Design review of a minibinder against a Sphingomonas LprI-like protein

A phenylalanine, the only aromatic residue of the site, sat on a target helix near a proline and an alanine. Beyond this nonpolar patch lay a cluster of acidic side chains and a second nonpolar patch built around a leucine. The target was a lysozyme inhibitor LprI-like N-terminal domain-containing protein from Sphingomonas, possibly a single domain of it, and the binder was a 66-residue minibinder. All structures and binding effects were computed, not measured.

Target sequence: MLLAALMVPVAAQAQWPKPVEARLTATYRQCMASGAAALGQTLAMNVCQSEELERQDARLNQAYVMVMKRLSPRRKASLRRSERAWIAQRDRSCKAAADRYAGGTAAPLEFQGCQLRMTIERTLWLERYR

Starting binder: DDDDDDEIFKFLSPELQKKLSPKLRKAIRRQHFYYLISSDDDDDDDEEEKAKKIMKKIAKQIKLLQ

Computed backbone of the complex, before any changes:
């Protein structure tokens, strides 16, 4: 078992529910375990997060489209409003979490890690949406 | 896909700009966005000056990757 400090920042990964953590791609895990990211260089880790967030955004949009196809017009409008509100809530929550790092280089890591976790959580929620 | 966001990269030296892969550019745009929304506390009344300060921080991080 590798030491957690070199694989994933403790603040970003230690608190994730197992179903959410399981959605991280092998590509992301390899990125974080390689090169400068494995050495803890923040910008290299942010590259890994940015690439994964792009993949998870695509999964979120796919889940959203699948739900929208089966909703009545009234329920479509309601979900659309909810999704816009959720985007704003995600960014506010992740800013608050990241600001606790006093603007150091760990703050962007926390911000993007928070966005990544919440995006996966929203995708799972949409997949179960009735 | 946001060509209008490419203006922030003008505050990096030409040498650094040449070294930016597309993946690195995306990460830098996300860092810039974070710092932009986190720096709304003050008195900084010049949007261009904010961008210079942010990209100066990011340039330091780019140099550490070398």
């Amino acid at each position: 078992m590798l030491l957690a400090a070199l694989m994933v920042p403790v603040a970003a990964q230690a608190q994730w529910p197992k179903p959410v953590e399981a959605r991280l791609t092998a590509t992301y895990r390899q990125c974080m375990a390689s090169g400068a990211a494995a050495l803890g260089q923040t910008l290299a880790m942010n590259v890994c997060q940015s690439e994964e967030l792009e993949r998870q955004d695509a999964r979120l949009n796919q889940a959203y489209v699948m739900v929208m196809k089966r909703l009545s017009p009234r329920r479509k409008a309601s979900l659309r409003r909810s999704e816009r509100a959720w985007i704003a809530q995600r960014d506010r929550s992740c800013k608050a979490a990241a600001d606790r790092y006093a603007g150091g280089t760990a703050a962007p890591l926390e911000f993007q890690g928070c966005q990544l976790r919440m995006t996966i959580e929203r995708t799972l929620w949409l997949e179960r949406y009735r | 896909d946001d060509d209008d966001d490419d203006e922030i990269f003008k505050f990096l030296s030409p040498e650094l700009q040449k070294k930016l892969s597309p993946k690195l550019r995306k990460a830098i745009r996300r860092q810039h966005f974070y710092y932009l929304i986190s720096s709304d506390d003050d008195d900084d009344d010049d949007e261009e000056e904010k961008a210079k300060k942010i990209m100066k921080k990011i340039a330091k991080q780019i140099k550490l990757l070398q």

The binder's third helix made most of the contacts. Its F33, Y34 and I37 gathered around the target's phenylalanine, F111, while its K23, K26 and R30 faced the stretch from target S50 to E54. Binder L24, together with Q61 and L65 of the fourth helix, covered target L43. This design was the first lead, and each mutant was made from the lead of its time.

The first mutant combined Q31→N and S38→T. Basically, the pair pushed predicted binding downward. In the third helix, binder Q31 had hydrogen-bonded to target N46 and rested against P108, while S38 only grazed target K95 and D99. Asparagine shortened one side chain and threonine added a methyl group to the other, but the mutant could not be placed reliably, and this comparison did not separate the two effects.

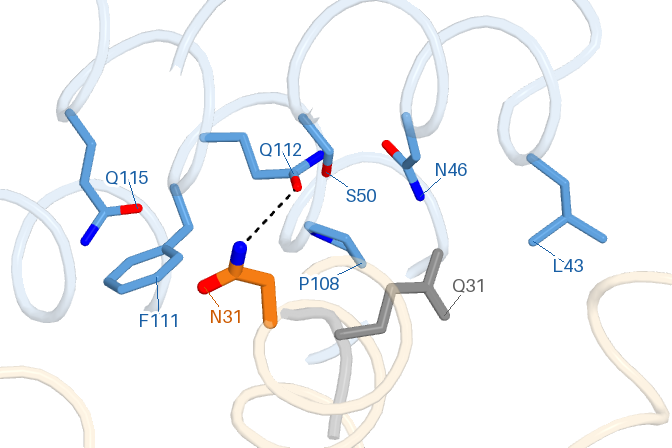
Binder Q31→N near target N46 and P108, with the old side chain in gray, the new one in orange and target residues in blue. Dashes in these pictures mark polar contacts in a single prediction; the text counts only contacts that most of the models share.

For this binder, K23→E with R30→Q was predicted to hinder binding. Binder K23 had leaned on target E51, and R30 had hydrogen-bonded to target S50 while lying against L53 and Q112. The new contacts were uncertain. Removing two positive charges and adding a negative one plausibly suited this acidic stretch poorly.

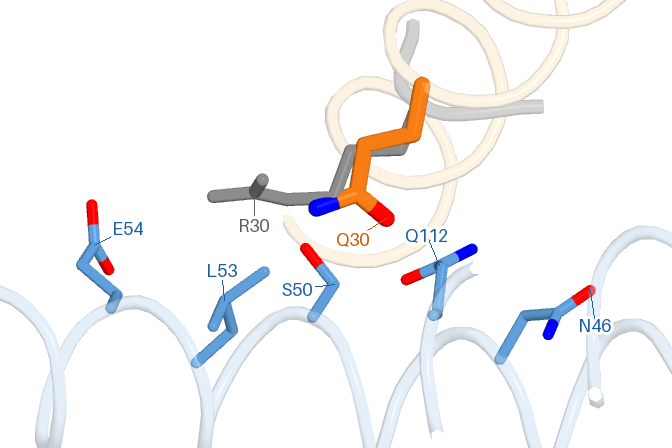
Binder R30→Q, overlaid on the earlier pose, with target S50, L53, E54 and Q112.

Next came F33→Y with Y34→R, and the computed direction of binding was downward. Binder F33 had touched target F111, whereas Y34 had nestled among A98, A107, P108 and F111 and hydrogen-bonded to D99. No dependable pose emerged. A flexible, charged arginine seemed a poor substitute for a ring in that nonpolar setting, although the hydroxyl added at position 33 could also have contributed.

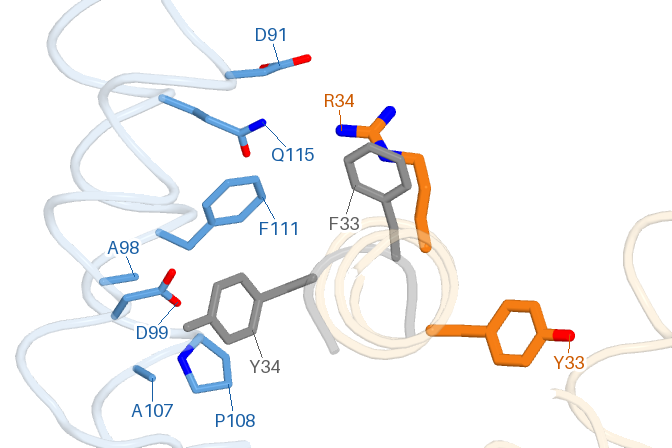
Binder Y34→R and F33→Y, overlaid on the earlier pose, with target A98, D99, P108 and F111.

L65→T, applied alone, yielded a binder predicted to be looser. In the fourth helix, L65 had lain against target Q41 and L43. Where the threonine settled was unclear, but a shorter, more polar side chain probably covered the target's leucine less well.

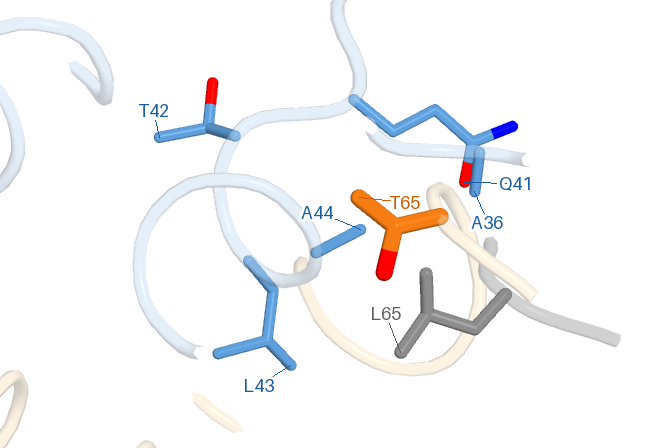
Binder L65→T, superimposed on the earlier pose, with target Q41, L43 and A44.

On its own, S38→T pushed modelled binding downward. The serine had only brushed target K95 and D99, and the mutant gave no trustworthy pose, so contacts did not explain the loss. Threonine's branching close to the backbone may have fitted this spot badly. The result also meant that the first mutant's loss could not be pinned on Q31→N.

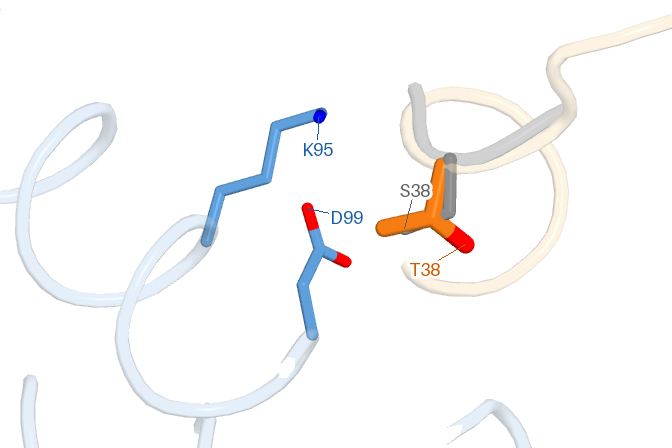
Binder S38→T beside target K95 and D99.

For this binder, L65→K hindered predicted binding. It removed the leucine that had met target Q41 and L43, and the lysine's contacts could not be established. Lysine had ample length, which suggested that reach was no substitute for nonpolar bulk here.

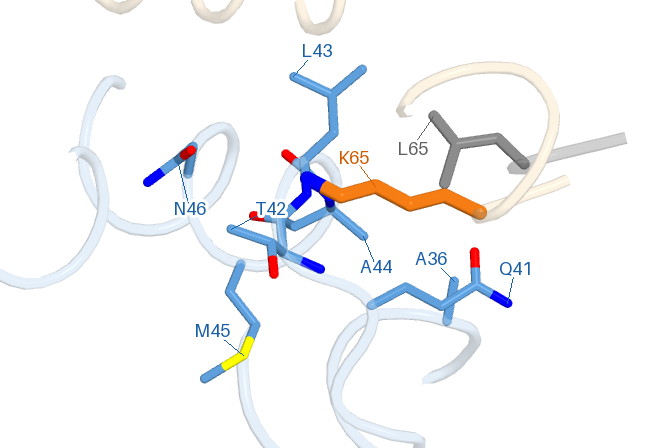
Binder L65→K, overlaid on the earlier pose, with target Q41, T42, L43 and A44.

With L65→F, computed binding moved in neither direction to speak of, and the current lead kept its leucine. The complex was too uncertain to show whether the ring took over the contacts with target Q41 and L43. Still, set beside threonine and lysine, phenylalanine pointed to a preference for a large hydrophobic side chain.

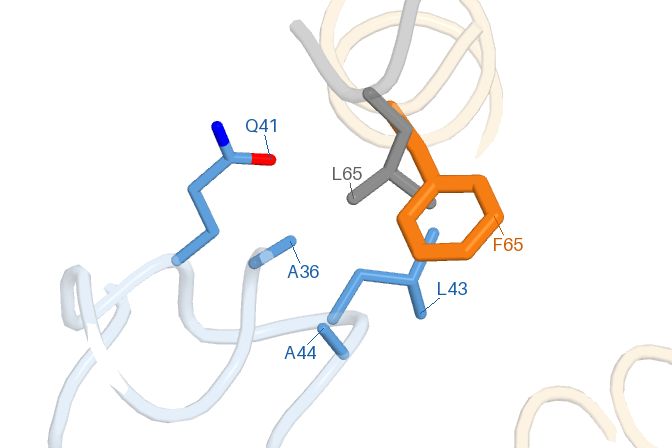
Binder L65→F near target A36, Q41, L43 and A44.

S38→L and L65→F, applied together, yielded a looser predicted binder. Neither new side chain could be located with confidence. Because L65→F alone had been about neutral, S38→L was the likelier cause. Two larger, less polar replacements had now fared worse than serine, hinting that the edge beside target K95 and D99 suited something small and polar.

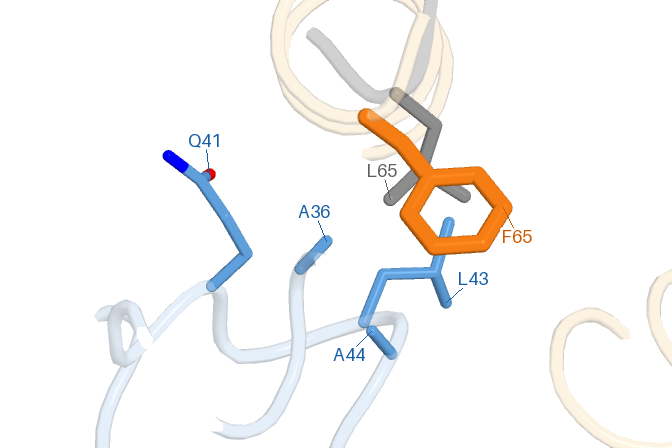
The L65→F mutation of the double mutant, with target Q41, L43 and A44.

Basically, I62→V with L65→D pushed expected binding downward. Binder I62 had made only glancing contact with target L43, which L65 met more fully. The mutant's arrangement was unresolved. A carboxylate beside the target's leucine would fit the earlier losses with polar residues at position 65, though trimming I62 might have added to the cost.

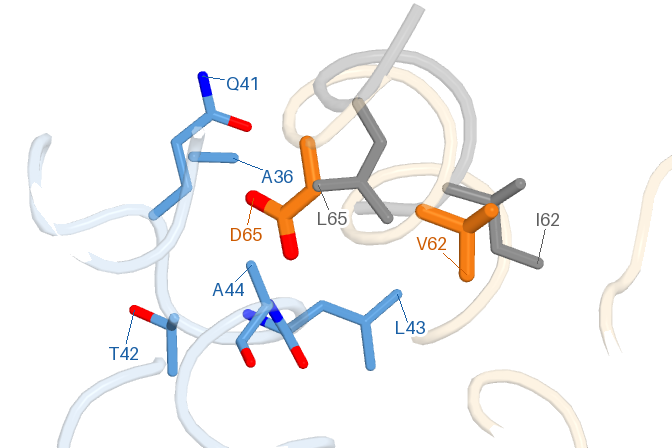
Binder L65→D and I62→V, superimposed on the earlier pose, with target Q41, L43 and A44.

For this binder, R30→Y with L64→F was computed to hinder binding. The arginine had engaged target S50, L53 and Q112, while binder L64 had scarcely reached target Q41. A rigid, uncharged tyrosine might not have reproduced arginine's fit beside the acidic cluster. Without a reliable pose or single mutants, however, the added bulk at position 64 remained a possible cause too.

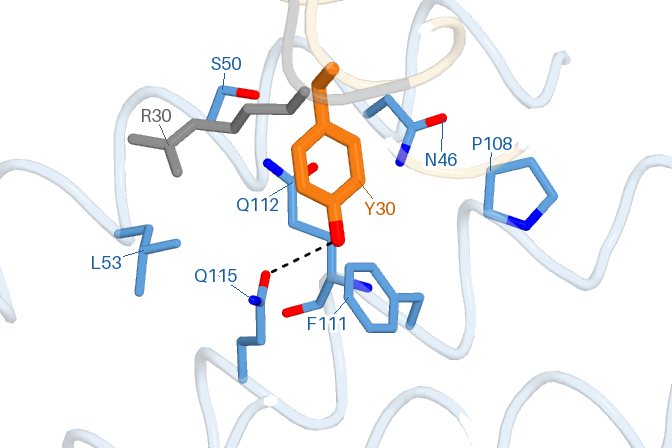
Binder R30→Y among target S50, L53, F111 and Q112.

The next mutant paired K19→L with L64→A, and the predicted direction of binding was upward. Position 19, in the binder's second helix, had no lasting target contact before or after, and A64 skimmed target Q41 much as the leucine had. Elsewhere, binder A27 gained a contact with target N46. Contacts at the mutated positions did not explain the gain, which may have come from a change in how the binder's helices sat together. Both mutations were carried into the current lead.

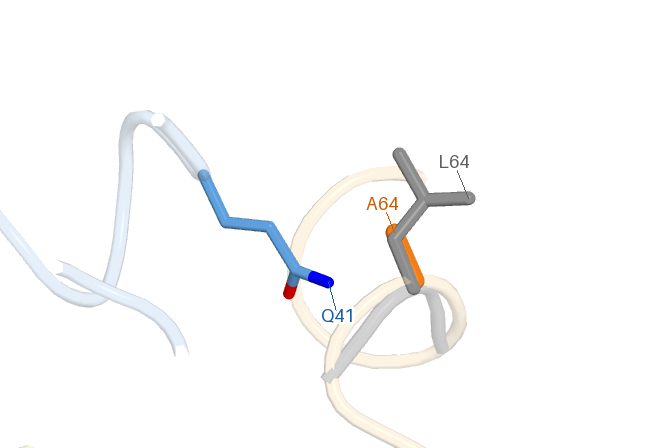
Binder L64→A beside target Q41.

L24→K and F33→W, applied to that lead, yielded a binder predicted to be far looser. Binder L24 had rested on target L43, and F33 on target F111, but the mutant had no credible placement. Lysine brought a charge to a contact between two leucines, and tryptophan demanded more room beside F111. Either could have caused the large loss.

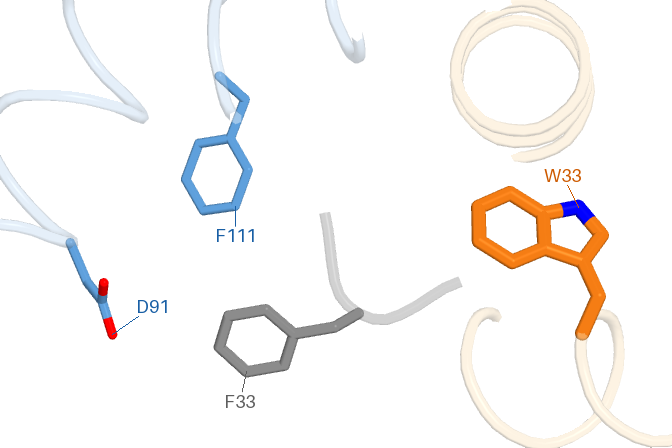
Binder F33→W, overlaid on the earlier pose, with target D91 and F111.

Together, F33→K and Y35→E pushed predicted binding upward. Binder K33 gave up the ring's contact with target F111 and found no steady partner, while E35 only brushed target P108, where the tyrosine had packed. Binder Q61 gained a hydrogen bond to target T42, and A27 lost its contact with target N46. The two rings were apparently dispensable, perhaps because charged residues suited the solvent-facing rim, although neither mutation could be credited alone. Both joined the current lead.

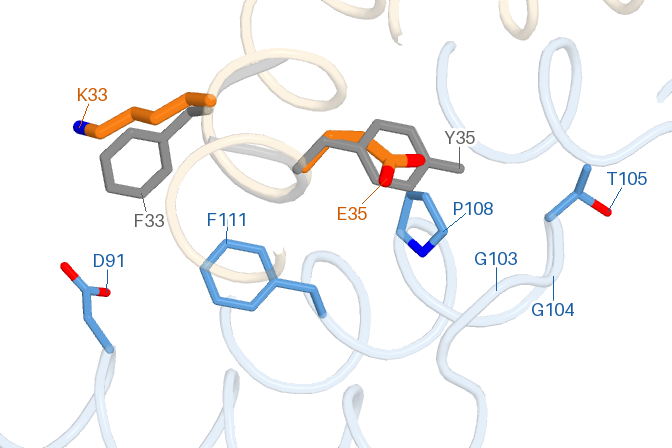
Binder Y35→E and F33→K with target D91, T105, P108 and F111.

For this binder, K26→R helped modelled binding. In the current lead, K26 had formed a salt bridge with target E54. The arginine bridged to target E51 instead while lying against E54, and binder R30 gained its own salt bridge to E54. The longer side chain, with its broad charged tip, plausibly let the two arginines share out the neighboring glutamates. This single mutation was kept.

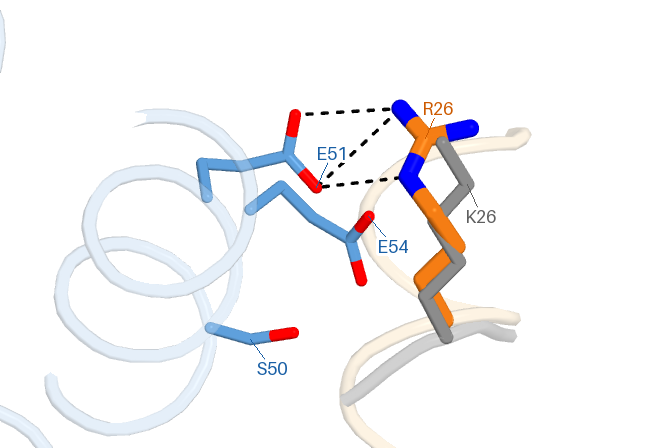
Binder K26→R facing target S50, E51 and E54.

For A27→G with Q31→A, the direction of predicted binding was steeply downward. Binder A27 had sat against target V47, and Q31 had engaged target N46 and P108. The mutant could not be positioned with any certainty. Both mutations stripped side-chain volume from the middle of the binding face, and glycine also tends to destabilize helices, so poorer packing and a floppier helix were both reasonable explanations.

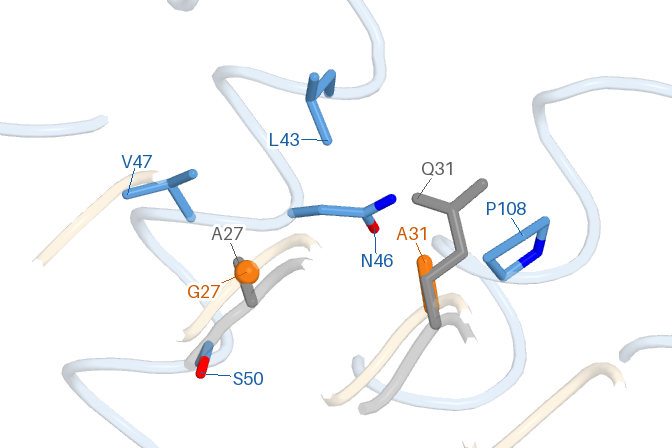
Binder A27→G and Q31→A with target N46, V47 and P108.

K23→P and Q31→V, applied to the current lead, yielded a tighter predicted binder, and both were retained. Binder P23 touched target E51 as the lysine had. V31 lost glutamine's hydrogen bond to target N46 but packed against both N46 and P108, suggesting that filling this space mattered more than the bond. Proline, near the start of the third helix where it is generally tolerated, may have stiffened the backbone. Their separate contributions remained unknown.

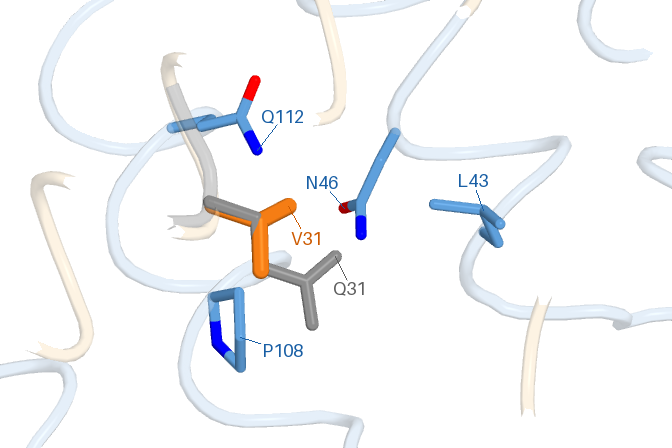
Binder Q31→V among target L43, N46, P108 and Q112.

Y34→V with A64→L pushed computed binding sharply downward. Binder Y34 had still been seated among target A98, A107, P108 and F111, whereas A64 hardly met target Q41. No convincing complex was obtained. Valine was probably too small to span the surface that the ring had covered, but restoring L64 also undid half of an earlier favorable pair, so the loss could not be assigned to position 34 alone.

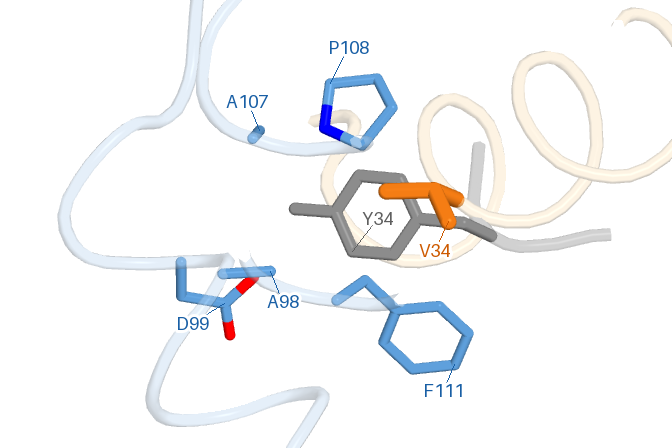
Binder Y34→V with target A98, D99, A107, P108 and F111.

The best design overall carried K19→L, K23→P, K26→R, Q31→V, F33→K, Y35→E and L64→A. It was predicted to bind far better than the starting design, and its interface was modelled with confidence.

Final binder: DDDDDDEIFKFLSPELQKLLSPPLRRAIRRVHKYELISSDDDDDDDEEEKAKKIMKKIAKQIKALQ

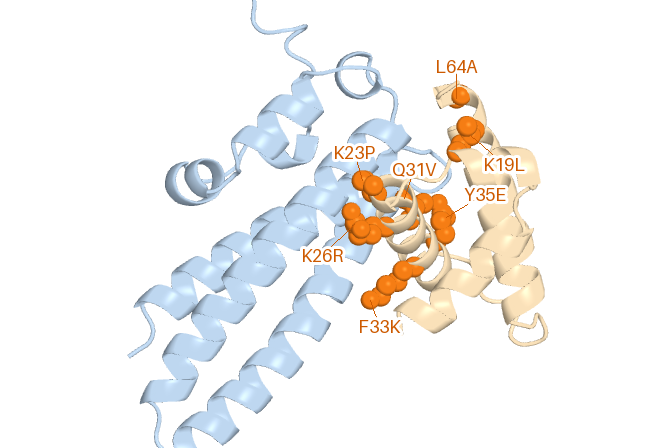
The whole final complex, with the target in pale blue, the binder in pale orange and the side chains that differ from the start as orange spheres.

The predictions favored a helix that paired positive charge with close packing. At the acidic cluster, binder R26 formed a salt bridge with target E51, while R30 bridged to E54 and D57 and hydrogen-bonded to S50. At the aromatic patch, binder Y34 covered target A98, A107, P108 and F111, supported by I37 against K95 and F111. Compact nonpolar side chains served in the middle, with binder A27 on target V47 and V31 on N46 and P108. Binder L24 and Q61 held target L43, with Q61 also reaching T105, and L65 lay nearby against Q41 and A44, at a position that preferred a large hydrophobic residue.

The predictions disfavored polar or charged residues at binder position 65 and larger replacements for S38. On the weaker evidence of paired mutations, they also argued against replacing R30 or Y34, placing an acid at 23 or a charge at 24, and shrinking positions 27 and 31 to glycine and alanine. They favored keeping the ring at 34, while the flanking positions 33 and 35 fared better together as lysine and glutamate than as aromatics.